The target was a thioredoxin domain-containing protein from Dothideomycetes.

Target sequence: MAQPIPIQSPLHLRALLSSTPVVVADFHATWCGPCHAIAPIFSQLSTTNSTPSSIVFVKIDVDAQKEIAREYGVSAMPTFLVFKEGTVVETVRGANVPALKVVVERARAWGEEISRAKKSREEERKKAEETKKSGEGEEVKGEETTVSGSYGISKGSGWKMSLS

Starting nanobody and first reference, numbered sequentially along the chain: QVQLQESGGGLVQAGGSLRLSCAASRSNLSIHKTNWYRQPPGMQRELVATIFSNGRTEYADSVKGRFTISRDRARNTVYLQMNSLKPEDTGVYYCNAGIYDASLGFVREYWGQGTQVTVSS

Folding the sequences together gives this model.
Amino acid sequence: MAQPIPIQSPLHLRALLSSTPVVVADFHATWCGPCHAIAPIFSQLSTTNSTPSSIVFVKIDVDAQKEIAREYGVSAMPTFLVFKEGTVVETVRGANVPALKVVVERARAWGEEISRAKKSREEERKKAEETKKSGEGEEVKGEETTVSGSYGISKGSGWKMSLS
Amino acid sequence: QVQLQESGGGLVQAGGSLRLSCAASRSNLSIHKTNWYRQPPGMQRELVATIFSNGRTEYADSVKGRFTISRDRARNTVYLQMNSLKPEDTGVYYCNAGIYDASLGFVREYWGQGTQVTVSS
């Protein structure tokens, strides 16, 4: 059963954020009544939805992790943050069970989508690497971005960074 | 809007006593936790004492046995009784409270402005 992971340090949280497509965090305190009231629901959501390659659930004691709470501006508890690829994209304040469930459902979908896209890119990368080793790859054909090149964007680009 | 107001600071000789008060601006608040912090000159703010809604108290090692945190629920006031004061107890003392908002279902933290305590030798 995948219970929410207790965050032990800022480094611990950063490691999870860098390795997991979606992280759902419960910011709580031991003295916070509404935190206790919603904790069983958060735990159930964790056991139902956790997938290490897609979405993990964490819990952050704001008194033990004052630096993290300050970094994300958490001064009310419970507060739930959803991190999508390390960036906060959803916030639920208070013991709002319906809102939390909606946000977790969305977060699960994001985690699955990101995980599938990463797996696809990794498979394509492995195939390209095998082709280069065998000498059969298109890479030898000189198809490459030039140092000044850009990507299907060369027209209309004015583009020293199409971007600019 | 809830405001916390500290009072009771001042100048006192080493070995003396002071009682600090932290009063909330509204009545009938559901206060889940109240802290006293202090900030010595040129140093970072540090936790001194805590009282929880169930009456449990905790103290920093440096003040244990000399300081007592207590509360008056009727007045929404928390006190810090400071006995056997030392020069190293000098600093700005802040109260901080976690107050429940039933309409939003969360506890929010509030801070007072601070009160100066100066202990001379």

All structures and binding outcomes here were computed rather than measured.

## Variant 1: H32Y

Binder H32, in CDR1, lay against target W31 and hydrogen-bonded to the backbone of G33. With H32Y in place, the modelled binder appeared to underperform the reference. The tyrosine spread across target W31, G33 and P34, but two CDR3 backbone hydrogen bonds disappeared, from G105 to target A95 and from E109 to target S75. The larger ring may have shifted the binder's seating.

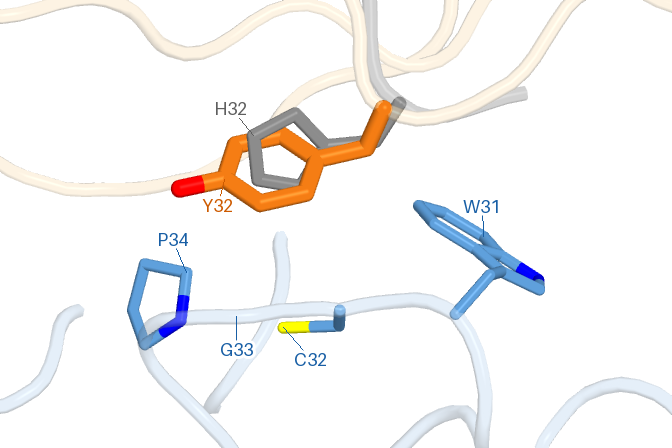
H32Y near target W31, C32, G33 and P34, with the old side chain gray, the new one orange and target residues blue. Only one of the repeated predictions is pictured each time, with dashes for its possible hydrogen bonds; the text counts only contacts that most of the models share.

## Variant 2: G105T

In CDR3, G105 shared a backbone hydrogen bond with target A95. According to the prediction, G105T made the binder far worse at holding the target. No reliable pose emerged. Threonine branches close to the backbone and perhaps disfavored the loop shape needed here.

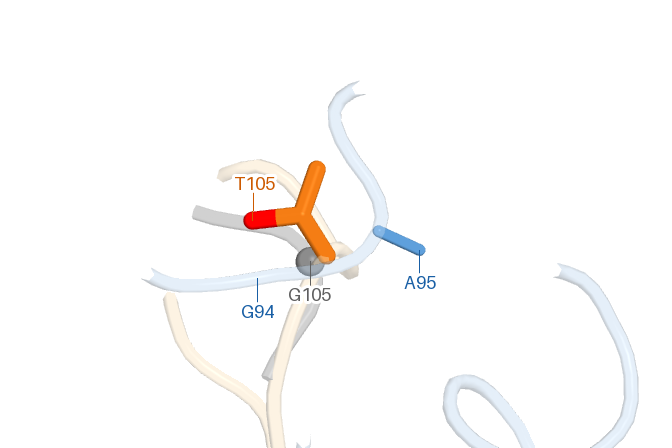
G105T beside target G94 and A95.

## Variant 3: R108T

R108 of CDR3 only grazed target S75 and A76. What R108T did to predicted binding was weaken it. The binder's placement became uncertain, and the sparse original contacts did not explain the loss.

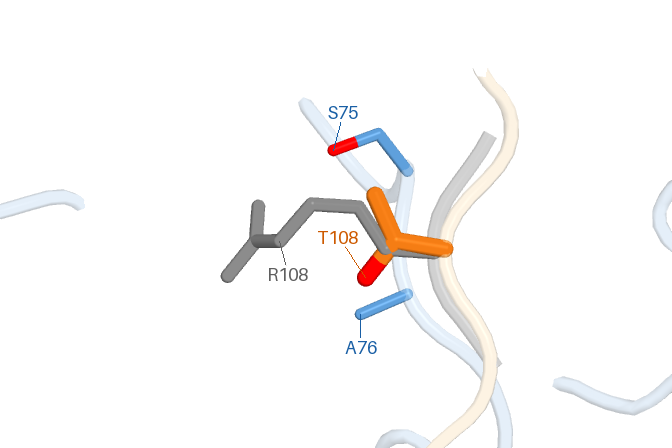
R108T beside target S75 and A76.

## Variant 4: K33L+F52V+L104W

K33 (CDR1) and F52 (CDR2) both rested on target W31, and K33 formed a salt bridge with target D63. L104 (CDR3) brushed target R93, G94 and A95. When K33L+F52V+L104W was evaluated, the result was a far looser predicted binder than the reference. It had no dependable pose. Losing the salt bridge probably contributed, though the three effects could not be separated.

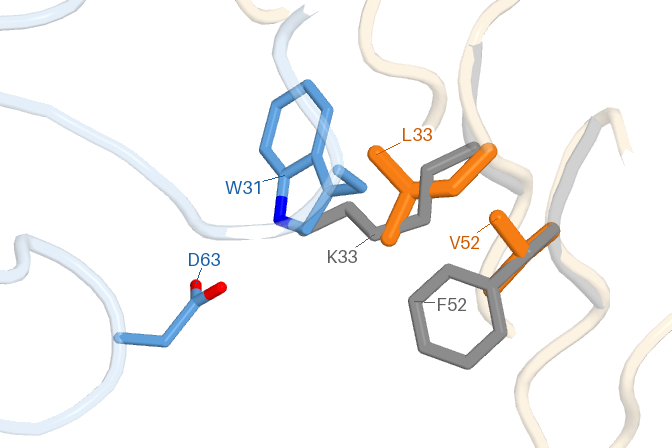
K33L and F52V laid onto the reference pose, near target W31 and D63.

## Variant 5: V107Y

V107 of CDR3 nestled against target W31, C32 and P34, its backbone hydrogen-bonded to that of M77. Against the target, V107Y made for a much worse predicted binder. The complex could not be modelled with confidence. Tyrosine was probably too large for a space that suited valine.

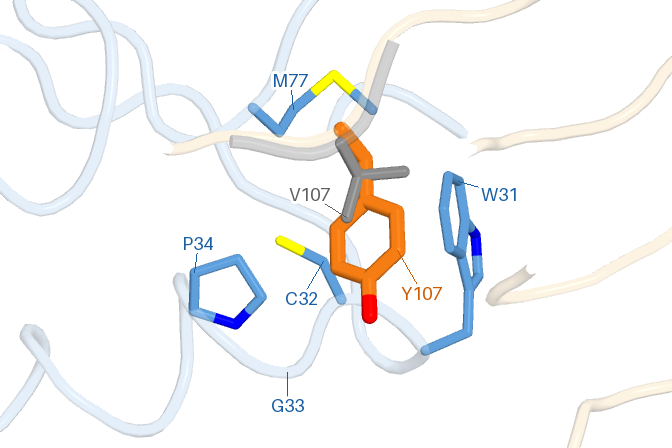
V107Y laid onto the reference pose, among target W31, C32, P34 and M77.

## Variant 6: E109D

E109 of CDR3 leaned on target W31, made a backbone hydrogen bond with S75 and sat near the like-charged D63. Upon E109D, the complex was predicted to form far less readily. No clear binding mode remained. The shorter side chain may have sacrificed the W31 contact while keeping the unfavorable charge.

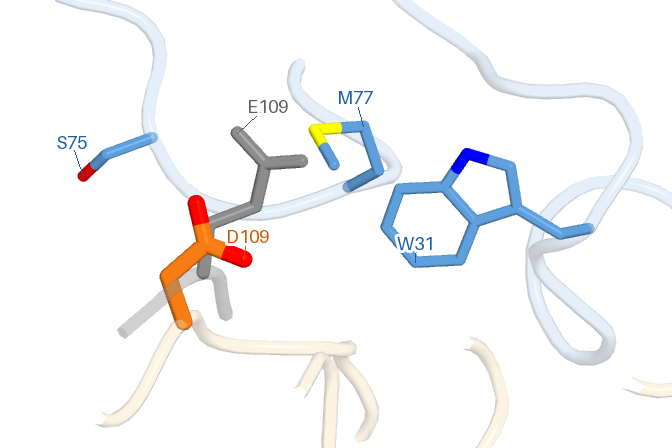
E109D near target W31, S75 and M77.

## Variant 7: L104V

Binder L104 made only glancing contact with target R93, G94 and A95. With L104V in place, the modelled binder fell far short of the reference. Its pose was unresolved, and such light contacts offered no explanation for so large a drop.

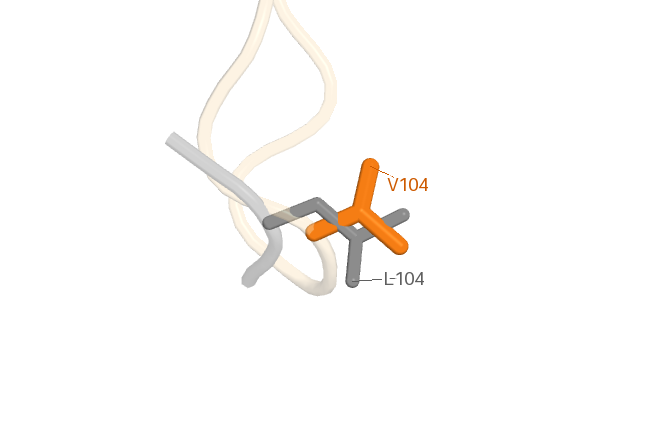
L104V, with no target residue close enough to be drawn.

## Variant 8: F52Y

The ring of binder F52 lay against target W31. According to the prediction, F52Y left the binder about as good at holding the target. Tyrosine kept the W31 contact, suggesting that the ring sufficed and the hydroxyl added little. The reference retained F52.

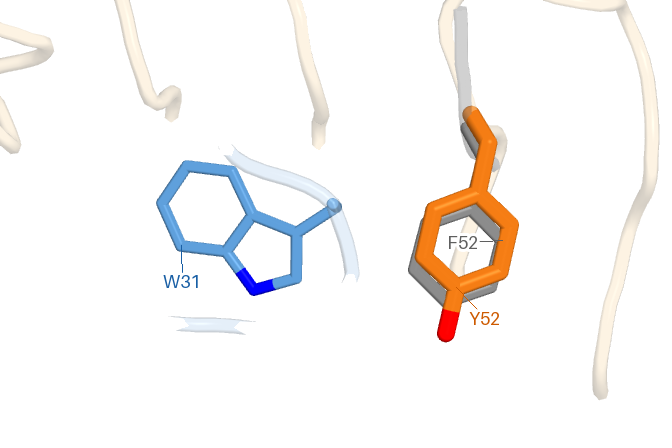
F52Y beside target W31.

## Variant 9: K33V

Binder K33 touched target W31 and paired its charge with D63. The computed effect of K33V was to weaken binding greatly. No trustworthy pose was found. Valine has neither lysine's reach nor its charge, which likely explained the loss.

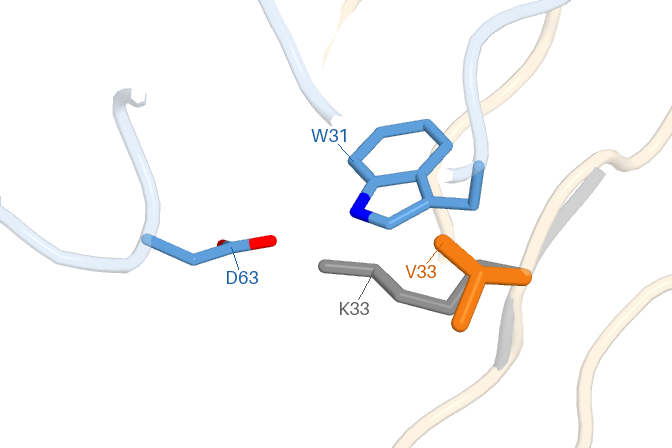
K33V laid onto the reference pose, near target W31 and D63.

## Variant 10: F52R+F106Y+V107A

Binder F52 contacted target W31, F106 of CDR3 covered target A76, R93 and G94, and V107 met target W31, C32, P34 and M77. On evaluation, F52R+F106Y+V107A gave a looser predicted binder than the reference. The pose was uncertain. Reduced hydrophobic packing around W31 was a plausible cause, but no single substitution could be blamed.

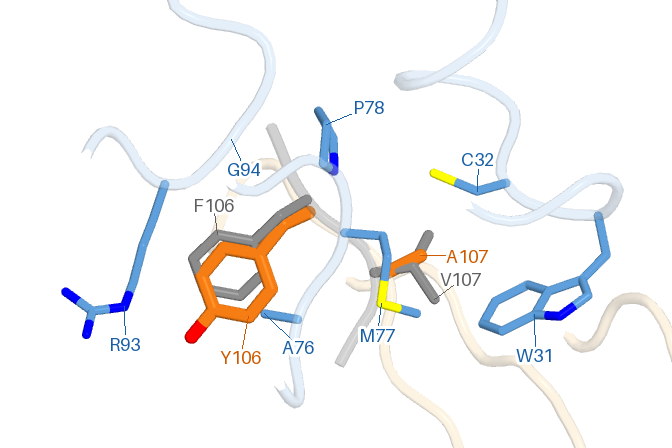
V107A and F106Y near target W31, C32, A76, M77, R93 and G94.

## Variant 11: K33I

Binder K33 offered a hydrocarbon stem to target W31 and a positive tip to D63. Against the target, K33I made for a far worse predicted binder. It could not be placed reliably. Since isoleucine fared like valine, hydrophobic bulk seemed a poor replacement for a long, charged side chain.

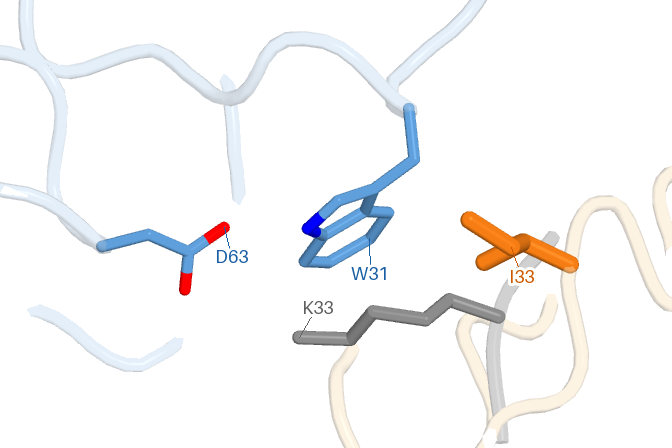
K33I near target W31 and D63.

## Variant 12: E109T

Binder E109 touched target W31 and bonded to the S75 backbone, with its charge close to D63. Upon E109T, the complex was expected to form less readily. Threonine kept the backbone bond but lost W31, and binder R108 now sat near the similarly positive target R93. These costs apparently outweighed any relief of repulsion from D63. The starting design was still the reference.

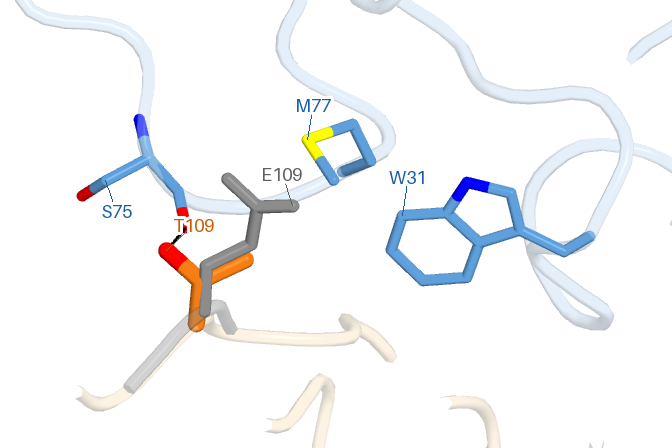
E109T near target W31, S75 and M77.

## Variant 13: F106L

Binder F106 lay across target A76, R93 and G94. With F106L in place, the modelled binder appeared to outbind the reference. Leucine touched the same residues, so the contacts alone did not explain the gain; a smaller aliphatic group may have fitted more comfortably. This variant became the reference.

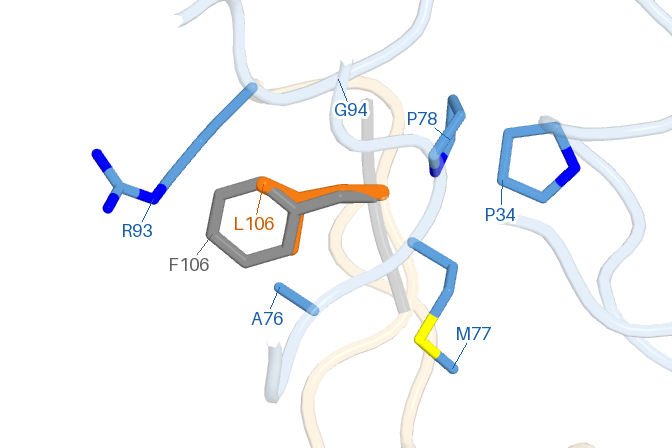
F106L among target A76, M77, P78, R93 and G94.

## Variant 14: G98F

G98, at the start of CDR3, scarcely reached target W31. According to the prediction, G98F made the binder better at holding the target. The new ring pressed against target W31 and M77, while binder V107 gained packing against M77 and E109 against S75. Phenylalanine probably filled a hydrophobic gap left by glycine. The reference now carried G98F+F106L.

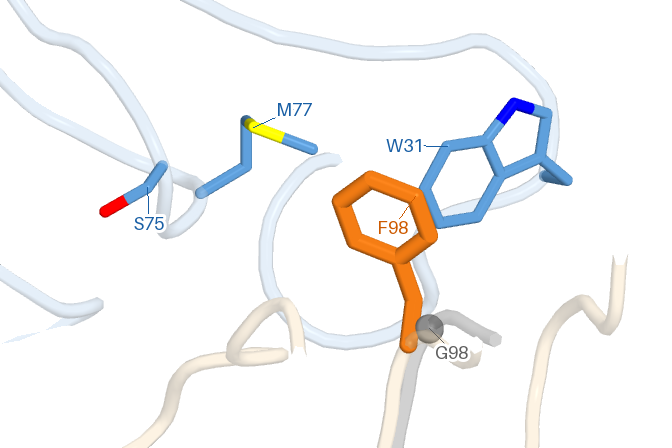
G98F near target W31, S75 and M77.

## Variant 15: H32Y+G105W+E109P

In this reference, binder H32 rested on target W31 and hydrogen-bonded to its backbone. G105 made a backbone bond with target A95, and E109 both touched target S75 and bonded to its backbone. What H32Y+G105W+E109P did to predicted binding was strengthen it, and all three substitutions entered the reference.

Y32 covered target W31, C32, G33 and P34. W105 kept the backbone bond and added packing against target A95 and N96. P109 still touched S75 but, lacking an amide hydrogen, could donate no backbone bond. Binder V107 lost its packing against W31 and M77. Broader aromatic coverage may have outweighed these losses, although no substitution could be credited individually. H32Y alone had hurt the starting design, so its effect either depended on context or was offset here.

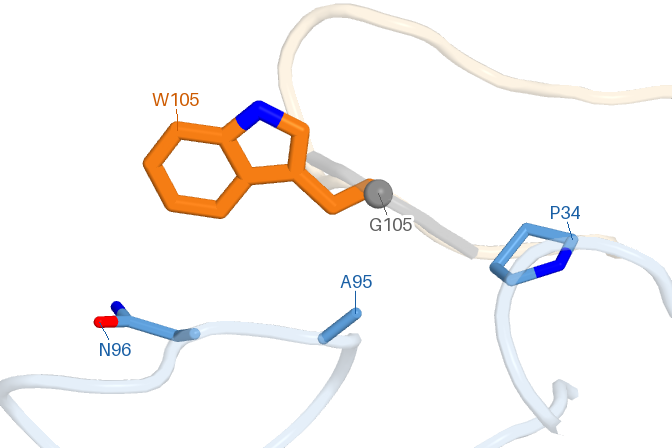
G105W near target P34, A95 and N96.

## Variant 16: F98G

Binder F98 sat against target W31 and M77. When the reversion F98G was evaluated, the result was a looser predicted binder than the reference. Glycine made no lasting target contact, and V107 regaining W31 apparently did not compensate. This supported a contribution from the ring itself, and F98 stayed.

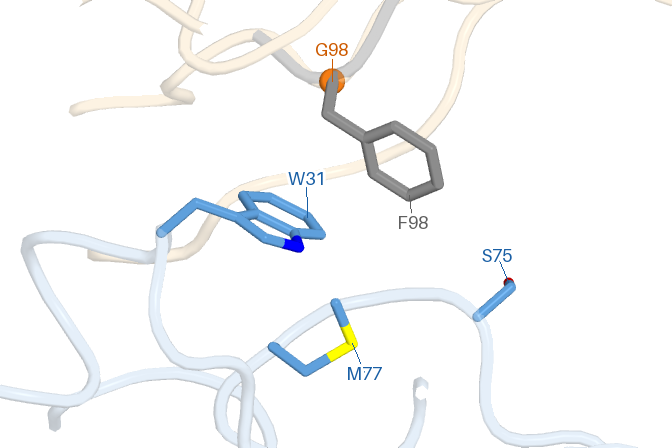
F98G near target W31, S75 and M77.

## Final design and target preferences

The best design was variant 15, carrying H32Y+G98F+G105W+F106L+E109P. It was predicted to bind far better than the start, with a confidently modelled interface.

Final sequence: QVQLQESGGGLVQAGGSLRLSCAASRSNLSIYKTNWYRQPPGMQRELVATIFSNGRTEYADSVKGRFTISRDRARNTVYLQMNSLKPEDTGVYYCNAFIYDASLWLVRPYWGQGTQVTVSS

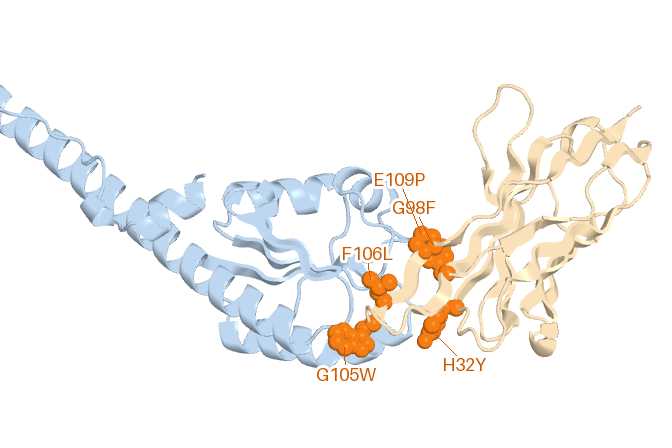
The final complex, with the target pale blue, the binder pale orange and side chains that differ from the start as orange spheres.

The predictions favored surrounding target W31 with binder aromatics: phenylalanine at 98, which also reached M77, and phenylalanine or tyrosine at 52. Lysine at 33 added a salt bridge to target D63, while binder Y100 rested on P34. Along CDR3, they favored leucine at 106 against target A76, R93 and G94, a compact valine at 107 against C32 and P34, and backbone hydrogen bonds from 105 and 107 to target A95 and M77. Binder Y32, W105 and P109 were supported only as a set, on top of G98F+F106L.

The predictions argued against branched hydrophobic residues at binder position 33, tyrosine at 107, threonine at 105, and aspartate or threonine at 109. They also favored keeping L104 and R108, despite how lightly those residues met the target.